The target is a DUF937 domain-containing protein from Asanoa, possibly a single domain of it. Its binding site combines helices bearing leucines and charged side chains with neighbouring acidic loops. The binder is a nanobody, with binding loops CDR1, CDR2 and CDR3.

Target sequence: MDLDEITKLAQNERVRRLLLSVLNRAGDGVDLNRLLDQLQQGGLQQQVQSWIHTSPGREVSGAQIRDALGAANLDAAADSAGMTPDQAADTLADLLPRLVDRASPGGALPDATTLQDAFTTVLLGEPEPREDHA

Starting nanobody: QVQLQESGGGLVQPGGSLRLSCSASGSLFGIIVMGWYRQALGKQRELVANIRSNGRINYIDSVKGRFTISRDNAKNMVYLQMNSLKPEDTAVYFCNALQLTRGDKLRINDYWGQGTQVTVSS

Backbone model:
């Protein structure tokens, strides 16, 4: 799994906040599988499967992302990122195929713990210990 | 739970300075980034500056060289020194903190203060 490109994109604070919001929807930690399940239930099953198994995967539009996430979820993510809903939807449509492709080398996603640790590192970095934590 | 309280907003003339303070209280272990956002009337909320637990600082381009974010870990305070203020800096300024905790499962919590008004006008 090579997430260097996603790490570079996450240096943009709006992009980082957007990805964090959609991956950590209920404060339950980063969960890529839950996001992908939501997108598939929202009509993007063929697109999501292509991002995992094919390179390059199928494109998706901002409108398709909006429809699949639903207005409430998209609005919350956009607000967290300091974007309009249209900007958030278009950004996700651009980023998610690449993010999923890079997370699934060889056409399969790693186990959930590996994914969570990797994306937590990419989006948040390992927290430095507090001085009394060592 | 983390509570954030902003202070230091007010009315200032163009070219003036203000210092915003954010006091954090509650269960503070695991805060990995704190920062300032602002929202002008009729606009989206936008990042202004943040500071990560490893000391890395980010600013948006429009405030670079004029604003300075800093942190006092002993007091659990984050500051935004705002110099050379312009009318376009007029906004409500919000403190934000992201917390990562590793209990029985990973938790990522996003906390916001109530905001403090900054008004820059002649």
């Amino acid at each position: 799994m090579d997430l260097d490109e996603i790490t570079k994109l996450a240096q943009n604070e709006r992009v980082r906040r957007l990805l964090l919001s959609v991956l950590n929807r209920a404060g339950d930690g980063v969960d890529l599988n839950r996001l992908l399940d939501q997108l598939q239930q929202g009509g993007l099953q063929q697109q999501v499967q292509s991002w995992i198994h094919t390179s390059p995967g199928r494109e998706v539009s901002g409108a398709q992302i909006r429809d699949a996430l639903g207005a409430a979820n998209l609005d919350a993510a956009a607000d967290s990122a300091g974007m309009t809903p249209d900007q958030a939807a278009d950004t996700l449509a651009d980023l998610l195929p690449r993010l999923v492709d890079r997370a699934s080398p060889g056409g399969a996603l790693p186990d959930a713990t590996t994914l969570q640790d990797a994306f937590t590192t990419v989006l948040l970095g390992e927290p430095e210990p507090r001085e009394d934590h060592a | 739970q983390v509570q954030l309280q902003e202070s230091g907003g007010g009315l200032v003339q163009p070219g003036g300075s203000l210092r915003l303070s954010c006091s954090a209280s509650g269960s503070l272990f695991g805060i990995i980034v704190m920062g300032w956002y602002r929202q002008a009337l009729g606009k989206q909320r936008e990042l202004v500056a943040n500071i990560r637990s490893n000391g890395r600082i980010n600013y948006i381009d429009s405030v670079k060289g004029r604003f300075t974010i800093s942190r006092d870990n002993a007091k659990n305070m984050v500051y935004l020194q705002m110099n050379s203020l312009k009318p376009e800096d007029t906004a409500v300024y919000f403190c934000n903190a992201l917390q990562l905790t590793r209990g029985d499962k990973l938790r990522i919590n996003d906390y916001w203060g109530q905001g403090t008004q900054v008004t820059v006008s002649s």

Numbering is sequential along each chain. All structures and binding outcomes are computed predictions rather than measurements. Each step edits the nanobody's parent sequence, the best design so far, and is compared with it.

## Step 1: Position 32

Model output for Ile32 to Lys, in CDR1, indicates improved binding. Isoleucine only packs against target Leu124. Lysine keeps that contact, hydrogen-bonds to the backbone of target Glu126 and forms a salt bridge with target Glu128. Its long stem and charged tip seem to suit a hydrophobic patch beside an acidic loop. This variant becomes the parent sequence.

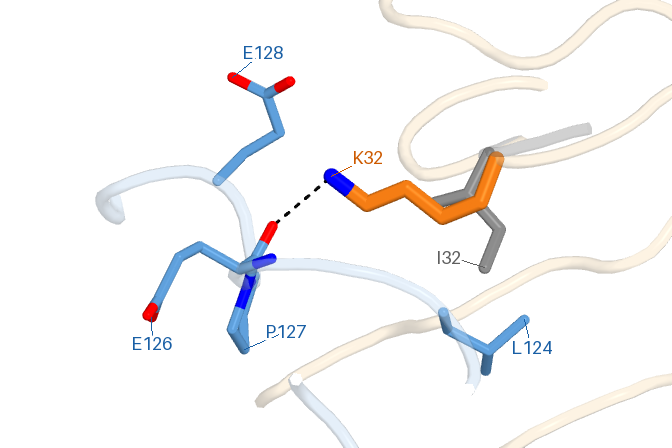
Ile32 to Lys near target Leu124, Glu126 and Glu128, with the old side chain gray, the new one orange and target residues blue. Only one of the repeated predictions is pictured each time, with dashes for its possible hydrogen bonds; some don't hold up in repeat predictions, and the text doesn't count them.

## Step 2: Positions 52, 100 and 109

The sequence containing Arg52 to Leu, Leu100 to Val and Asn109 to Phe is predicted to bind more loosely. In CDR2, Arg52's salt bridge to target Glu13 disappears. In CDR3, Leu100 packs against target Thr120, Leu124 and Pro127, whereas the shorter valine only grazes Leu124. Position 109 makes no lasting contact either way. The edits are discarded.

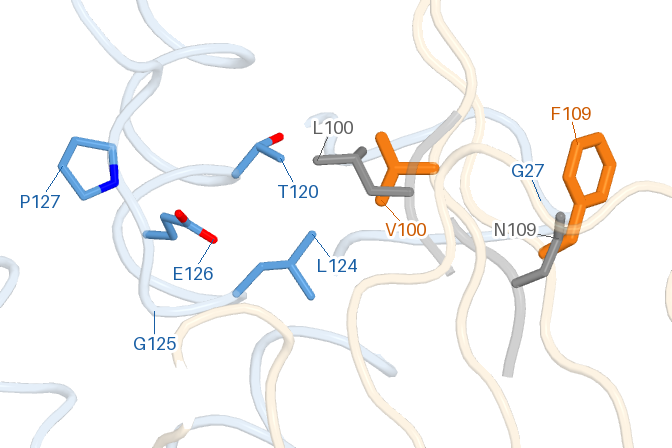
Leu100 to Val and Asn109 to Phe, with target Gly27, Thr120, Leu124 and Pro127.

## Step 3: Position 98

The interaction made by the Leu98 to Phe variant loses much of its predicted strength, and the model cannot place the nanobody reliably. Leu98, in CDR3, rests against target Leu20 and Leu124, where a rigid aromatic ring may be too bulky. Leucine stays.

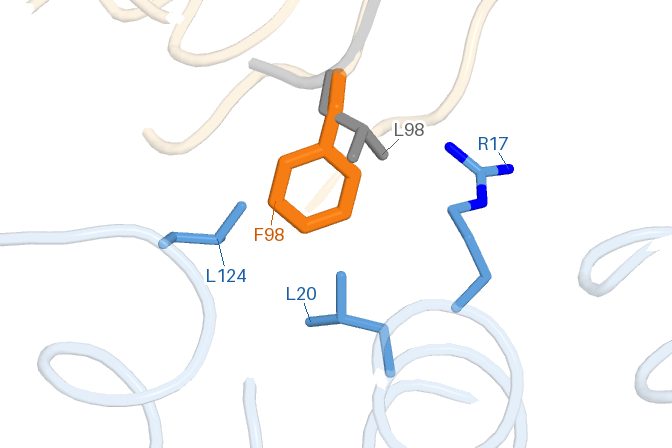
Leu98 to Phe, laid onto the parent's pose, with target Arg17, Leu20 and Leu124.

## Step 4: Position 109

With Asn109 to Val, binding is expected to decrease. Asparagine has no stable contact, and valine merely brushes target Gly27. Elsewhere, nanobody Tyr37 gains hydrogen bonds, but Lys32 loses its links to target Glu126 and Glu128, so the cost may be indirect. The edit is dropped.

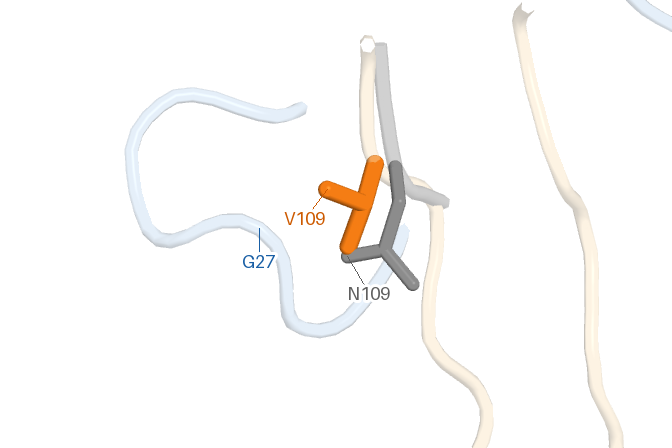
Asn109 to Val near target Gly27.

## Step 5: Position 104

Checked computationally, Asp104 to Tyr looks like a downgrade. Neither side chain at this CDR3 position touches the target consistently, so the contacts do not explain the result. Aspartate stays.

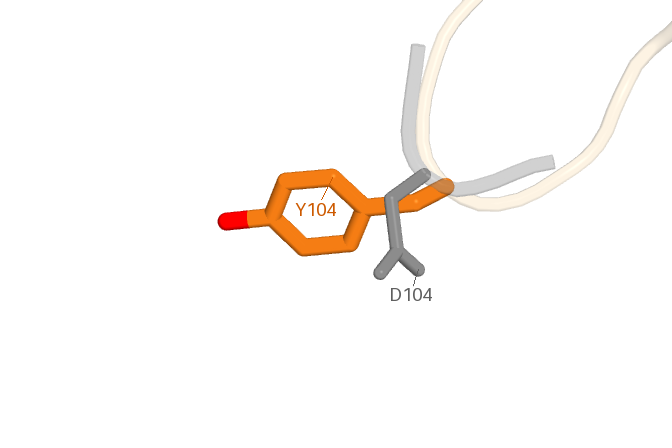
Asp104 to Tyr, with no target residue close enough to draw.

## Step 6: Positions 100, 103 and 107

Model output for Leu100 to Pro, Gly103 to Ser and Arg107 to Ser indicates greatly impaired binding, with no dependable placement. The edits remove Leu100's packing side chain and Arg107's salt bridge to target Asp28; Gly103 only skims target Arg130. Adding proline and removing glycine could also reshape CDR3. None is kept.

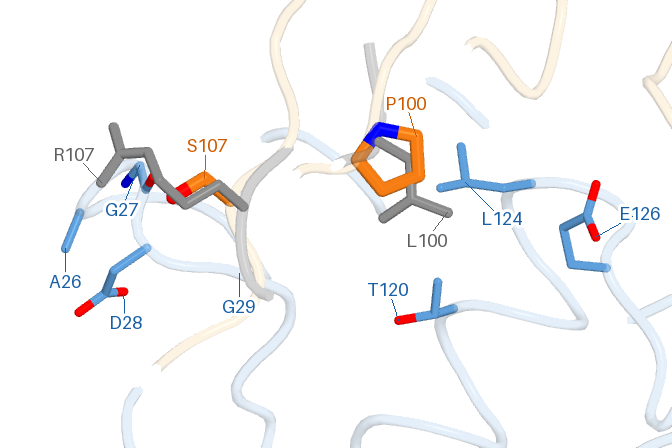
Leu100 to Pro and Arg107 to Ser, with target Asp28, Thr120 and Leu124.

## Step 7: Positions 33, 100 and 106

The sequence containing Val33 to Leu, Leu100 to Val and Leu106 to Ile is predicted to bind far more loosely. Position 33 remains marginal, near target Arg16. Ile106 adds contacts with target Val30 and Gln116, but Val100 packs only against target Leu124, and nanobody Lys32 loses its polar links. These losses may outweigh the gains. The parent sequence stands.

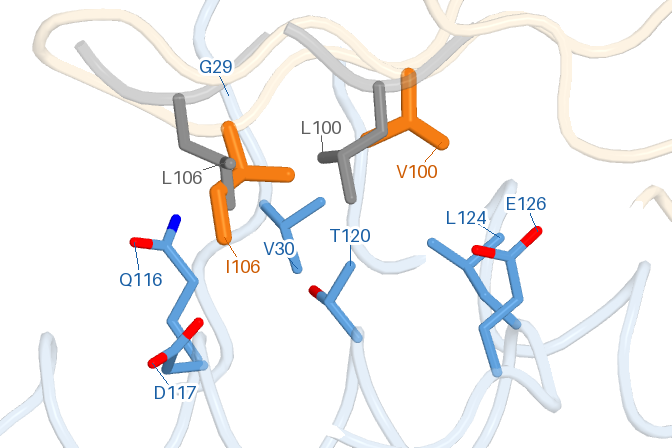
Leu106 to Ile and Leu100 to Val, with target Val30, Gln116, Thr120 and Leu124.

## Step 8: Positions 50, 52 and 110

The interaction made by the variant with Asn50 to His, Arg52 to Asp and Asp110 to Gln is predicted to weaken sharply, leaving its geometry uncertain. In the parent, Asn50 and Arg52 engage target Glu13, while Asp110 pairs with target Arg17. Reversing one charge and neutralizing another plausibly spoils this complementarity. The edits are set aside.

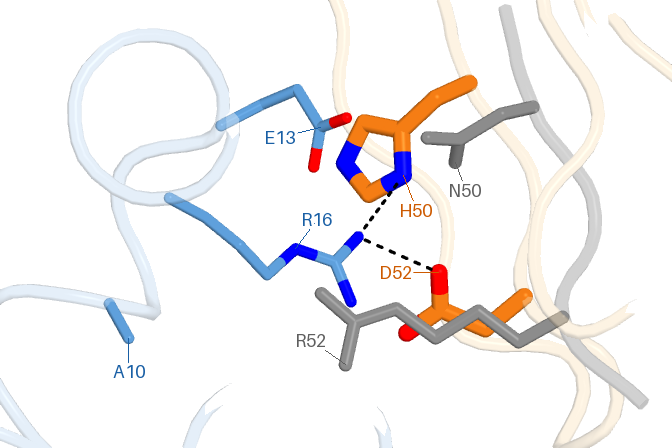
Asn50 to His and Arg52 to Asp near target Glu13 and Arg16.

## Step 9: Position 106

With Leu106 to Phe, binding is expected to decrease. This CDR3 residue trades packing on target Thr120 for packing on target Gln116, Asp117 and Pro127, plus a backbone hydrogen bond to target Gly29. The contacts offer no clear reason for the decline, showing that a broader footprint need not help. Leucine stays.

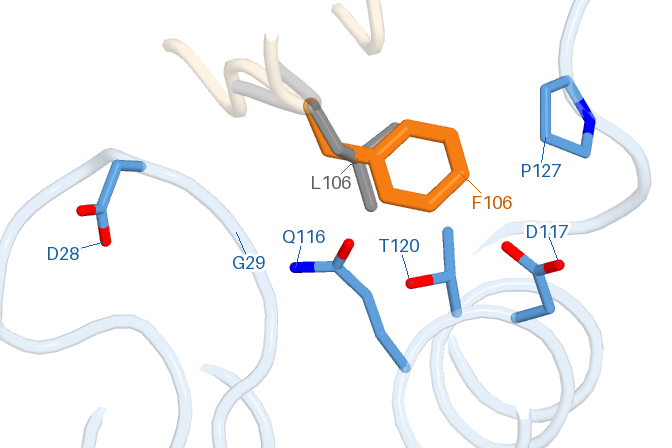
Leu106 to Phe among target Gly29, Gln116, Asp117, Thr120 and Pro127.

## Step 10: Positions 28, 29 and 102

Checked computationally, the combination of Leu28 to Thr, Phe29 to Trp and Arg102 to Tyr looks like an upgrade. Phe29's packing on target Glu128 and Arg102's on target Pro127 both vanish, and none of the new residues makes a persistent contact. The gain is unexplained and cannot be assigned to one edit. All three enter the parent sequence.

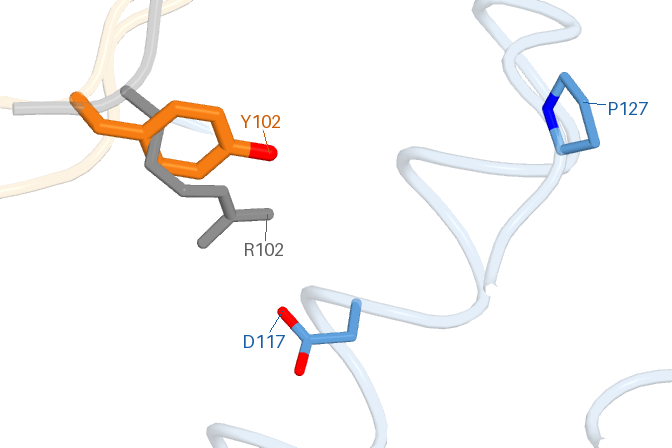
Arg102 to Tyr, with target Asp117 and Pro127.

## Step 11: Positions 32, 106 and 108

Model output for Lys32 to Gln, Leu106 to Phe and Ile108 to Pro indicates severely impaired binding, without a trustworthy pose. In this parent, Lys32 just reaches target Glu126 and Leu106 rests on target Gln116. Ile108, in CDR3, packs against target Leu20, Asn24, Gly29 and Leu124, and its backbone hydrogen-bonds to target Asn24 and Gly27. Proline lacks a backbone NH and could disturb that arrangement. The edits are discarded.

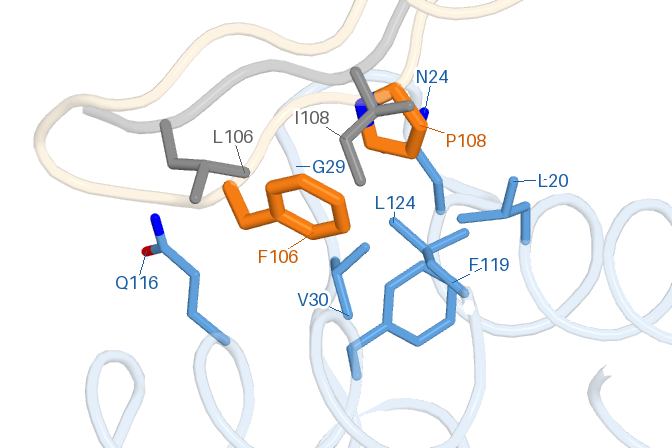
Ile108 to Pro and Leu106 to Phe, with target Leu20, Asn24, Gln116 and Leu124.

## Step 12: Positions 53, 98 and 105

The sequence containing Ser53 to Val, Leu98 to Arg and Lys105 to Asp is predicted to bind much more loosely, and its placement is uncertain. Ser53 has no regular partner. Arginine would bring charge against target Leu20 and Leu124, while aspartate would turn Lys105's salt bridge with target Asp28 into repulsion. Either could be costly, and nothing is kept.

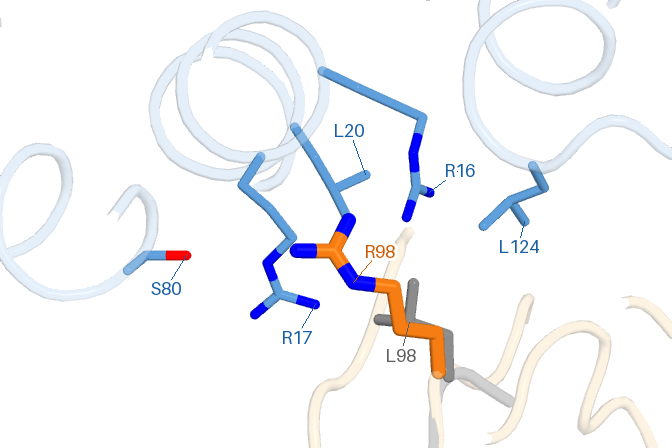
Leu98 to Arg, laid onto the parent's pose, with target Arg16, Arg17, Leu20 and Leu124.

## Step 13: Position 52

The interaction made by the Arg52 to Leu variant loses considerable predicted strength. Although close to the like-charged target Arg16, arginine forms a salt bridge with target Glu13 and a hydrogen bond to the backbone of target Leu124. Leucine only grazes Leu124. Losing these polar links with nothing to replace them is the likely cost. Arginine stays.

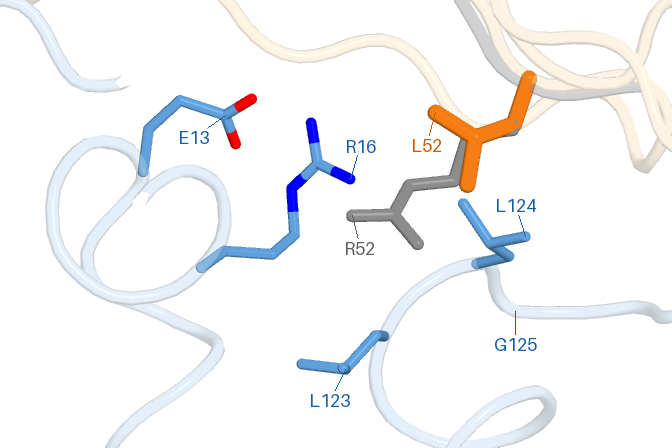
Arg52 to Leu near target Glu13, Arg16 and Leu124.

## Step 14: Positions 32, 105 and 107

With Lys32 to Tyr, Lys105 to Tyr and Arg107 to Gln, binding is expected to fall steeply, and no reliable complex emerges. Lys32 lies near target Glu126, and Lys105 and Arg107 both pair with target Asp28. Removing so much positive charge opposite acidic loops probably hurts. The parent sequence is unchanged.

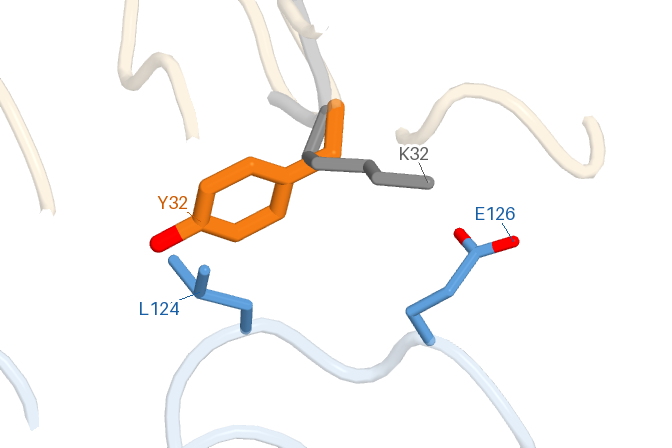
Lys32 to Tyr, laid onto the parent's pose, with target Leu124 and Glu126.

## Step 15: Positions 33, 106 and 108

Checked computationally, the combination of Val33 to Leu, Leu106 to Gly and Ile108 to His looks like a major downgrade, with no settled pose. Val33 has only a glancing contact with target Leu124. Glycine removes the side chain resting on target Gln116, and histidine puts a polar ring beside target Leu20 and Leu124, so lost hydrophobic packing may be responsible. The edits are dropped.

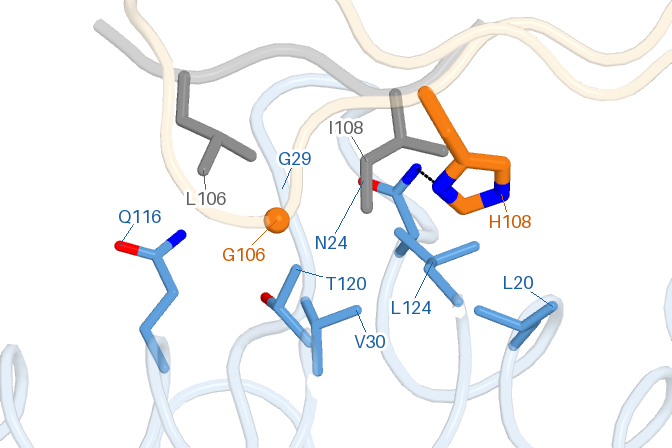
Ile108 to His and Leu106 to Gly, with target Leu20, Gln116 and Leu124.

## Step 16: Positions 28, 32 and 102

Model output for Thr28 to Leu, Lys32 to Ile and Tyr102 to Arg indicates strongly impaired binding and an uncertain pose. All three restore starting residues. Of those replaced, only Lys32 touches the target, lightly at Glu126. Losing it may matter, as step 1 suggests, but the contacts do not account for so large a drop. The parent sequence stands.

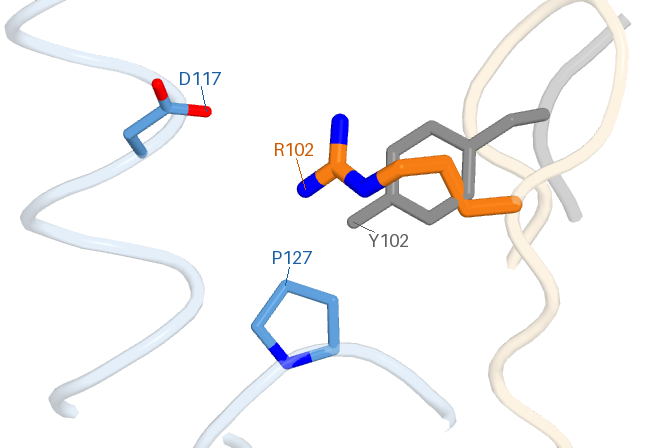
Tyr102 to Arg, with target Asp117 and Pro127.

## Step 17: Positions 52, 53 and 108

The sequence containing Arg52 to Lys, Ser53 to Leu and Ile108 to Leu is predicted to bind far more loosely and cannot be positioned with confidence. Ser53 has no contact to lose. Lysine keeps the charge facing target Glu13, and leucine the hydrophobicity facing target Leu20, but both alter shape, which may matter here. None is retained.

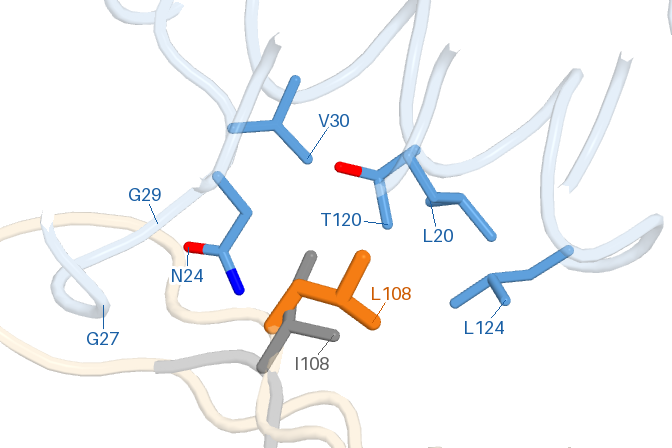
Ile108 to Leu among target Leu20, Asn24, Val30 and Leu124.

## Step 18: Positions 33, 52 and 102

The interaction made by the variant with Val33 to Arg, Arg52 to Leu and Tyr102 to Arg gains predicted strength. Leu52 gives up the salt bridge to target Glu13 and the hydrogen bond to the backbone of target Leu124. Arg33, in CDR1, takes over both and packs against target Arg16 despite their like charges, whereas valine only brushed Leu124. Position 102 stays out of contact. Nanobody Ile108 gains packing on target Val30 and Thr120, while Arg107 loses its salt bridge.

Since Arg52 to Leu alone is unfavorable in step 13, Arg33 probably compensates, although no variant isolates it. All three edits are kept.

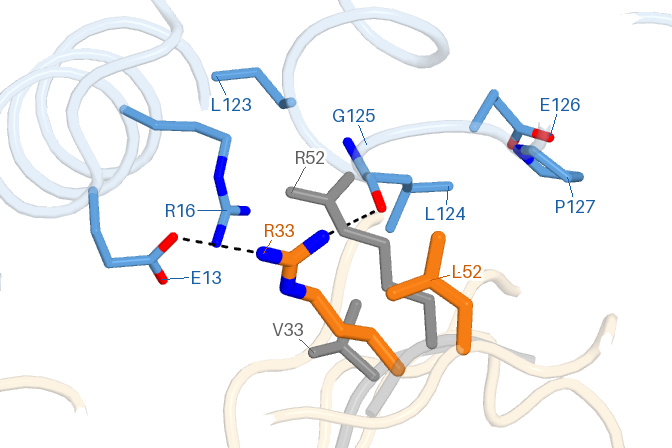
Arg52 to Leu and Val33 to Arg near target Glu13, Arg16 and Leu124.

## What the target favors

The step 18 design is the best overall, with a confidently modelled interface and far better predicted binding than the start. It carries Thr28, Trp29, Lys32, Arg33 and Leu52.

Final nanobody: QVQLQESGGGLVQPGGSLRLSCSASGSTWGIKRMGWYRQALGKQRELVANILSNGRINYIDSVKGRFTISRDNAKNMVYLQMNSLKPEDTAVYFCNALQLTRGDKLRINDYWGQGTQVTVSS

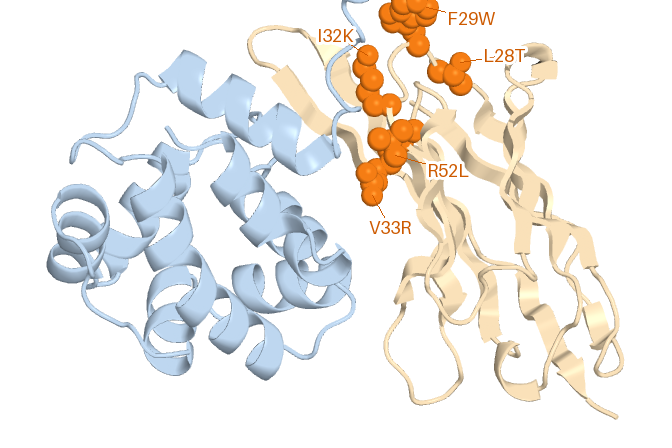
The whole final complex, with the target pale blue, the nanobody pale orange and side chains that differ from the start as orange spheres.

The predictions favor an aliphatic centre: nanobody Leu98, Leu100 and Ile108 cover target Leu20, Thr120 and Leu124, with Leu106 against target Gln116. Around it, they favor an arginine reaching target Glu13 and the Leu124 backbone, from nanobody position 33 or 52. Lysine is preferred to isoleucine at position 32, although its salt bridge does not persist in the final model. Nanobody Asp110 pairs with target Arg17, and framework residues Tyr37, Gln44, Arg45, Leu47 and Trp112 extend the interface.

The predictions argue against phenylalanine at 98 or 106, and against removing the arginine facing target Glu13 without a replacement. On weaker evidence from combined edits, they also disfavor shortening Leu100, replacing Ile108 and stripping positive charge opposite the target's acidic loops. Even positions with little contact, such as 104 and 109, cannot be assumed free to change.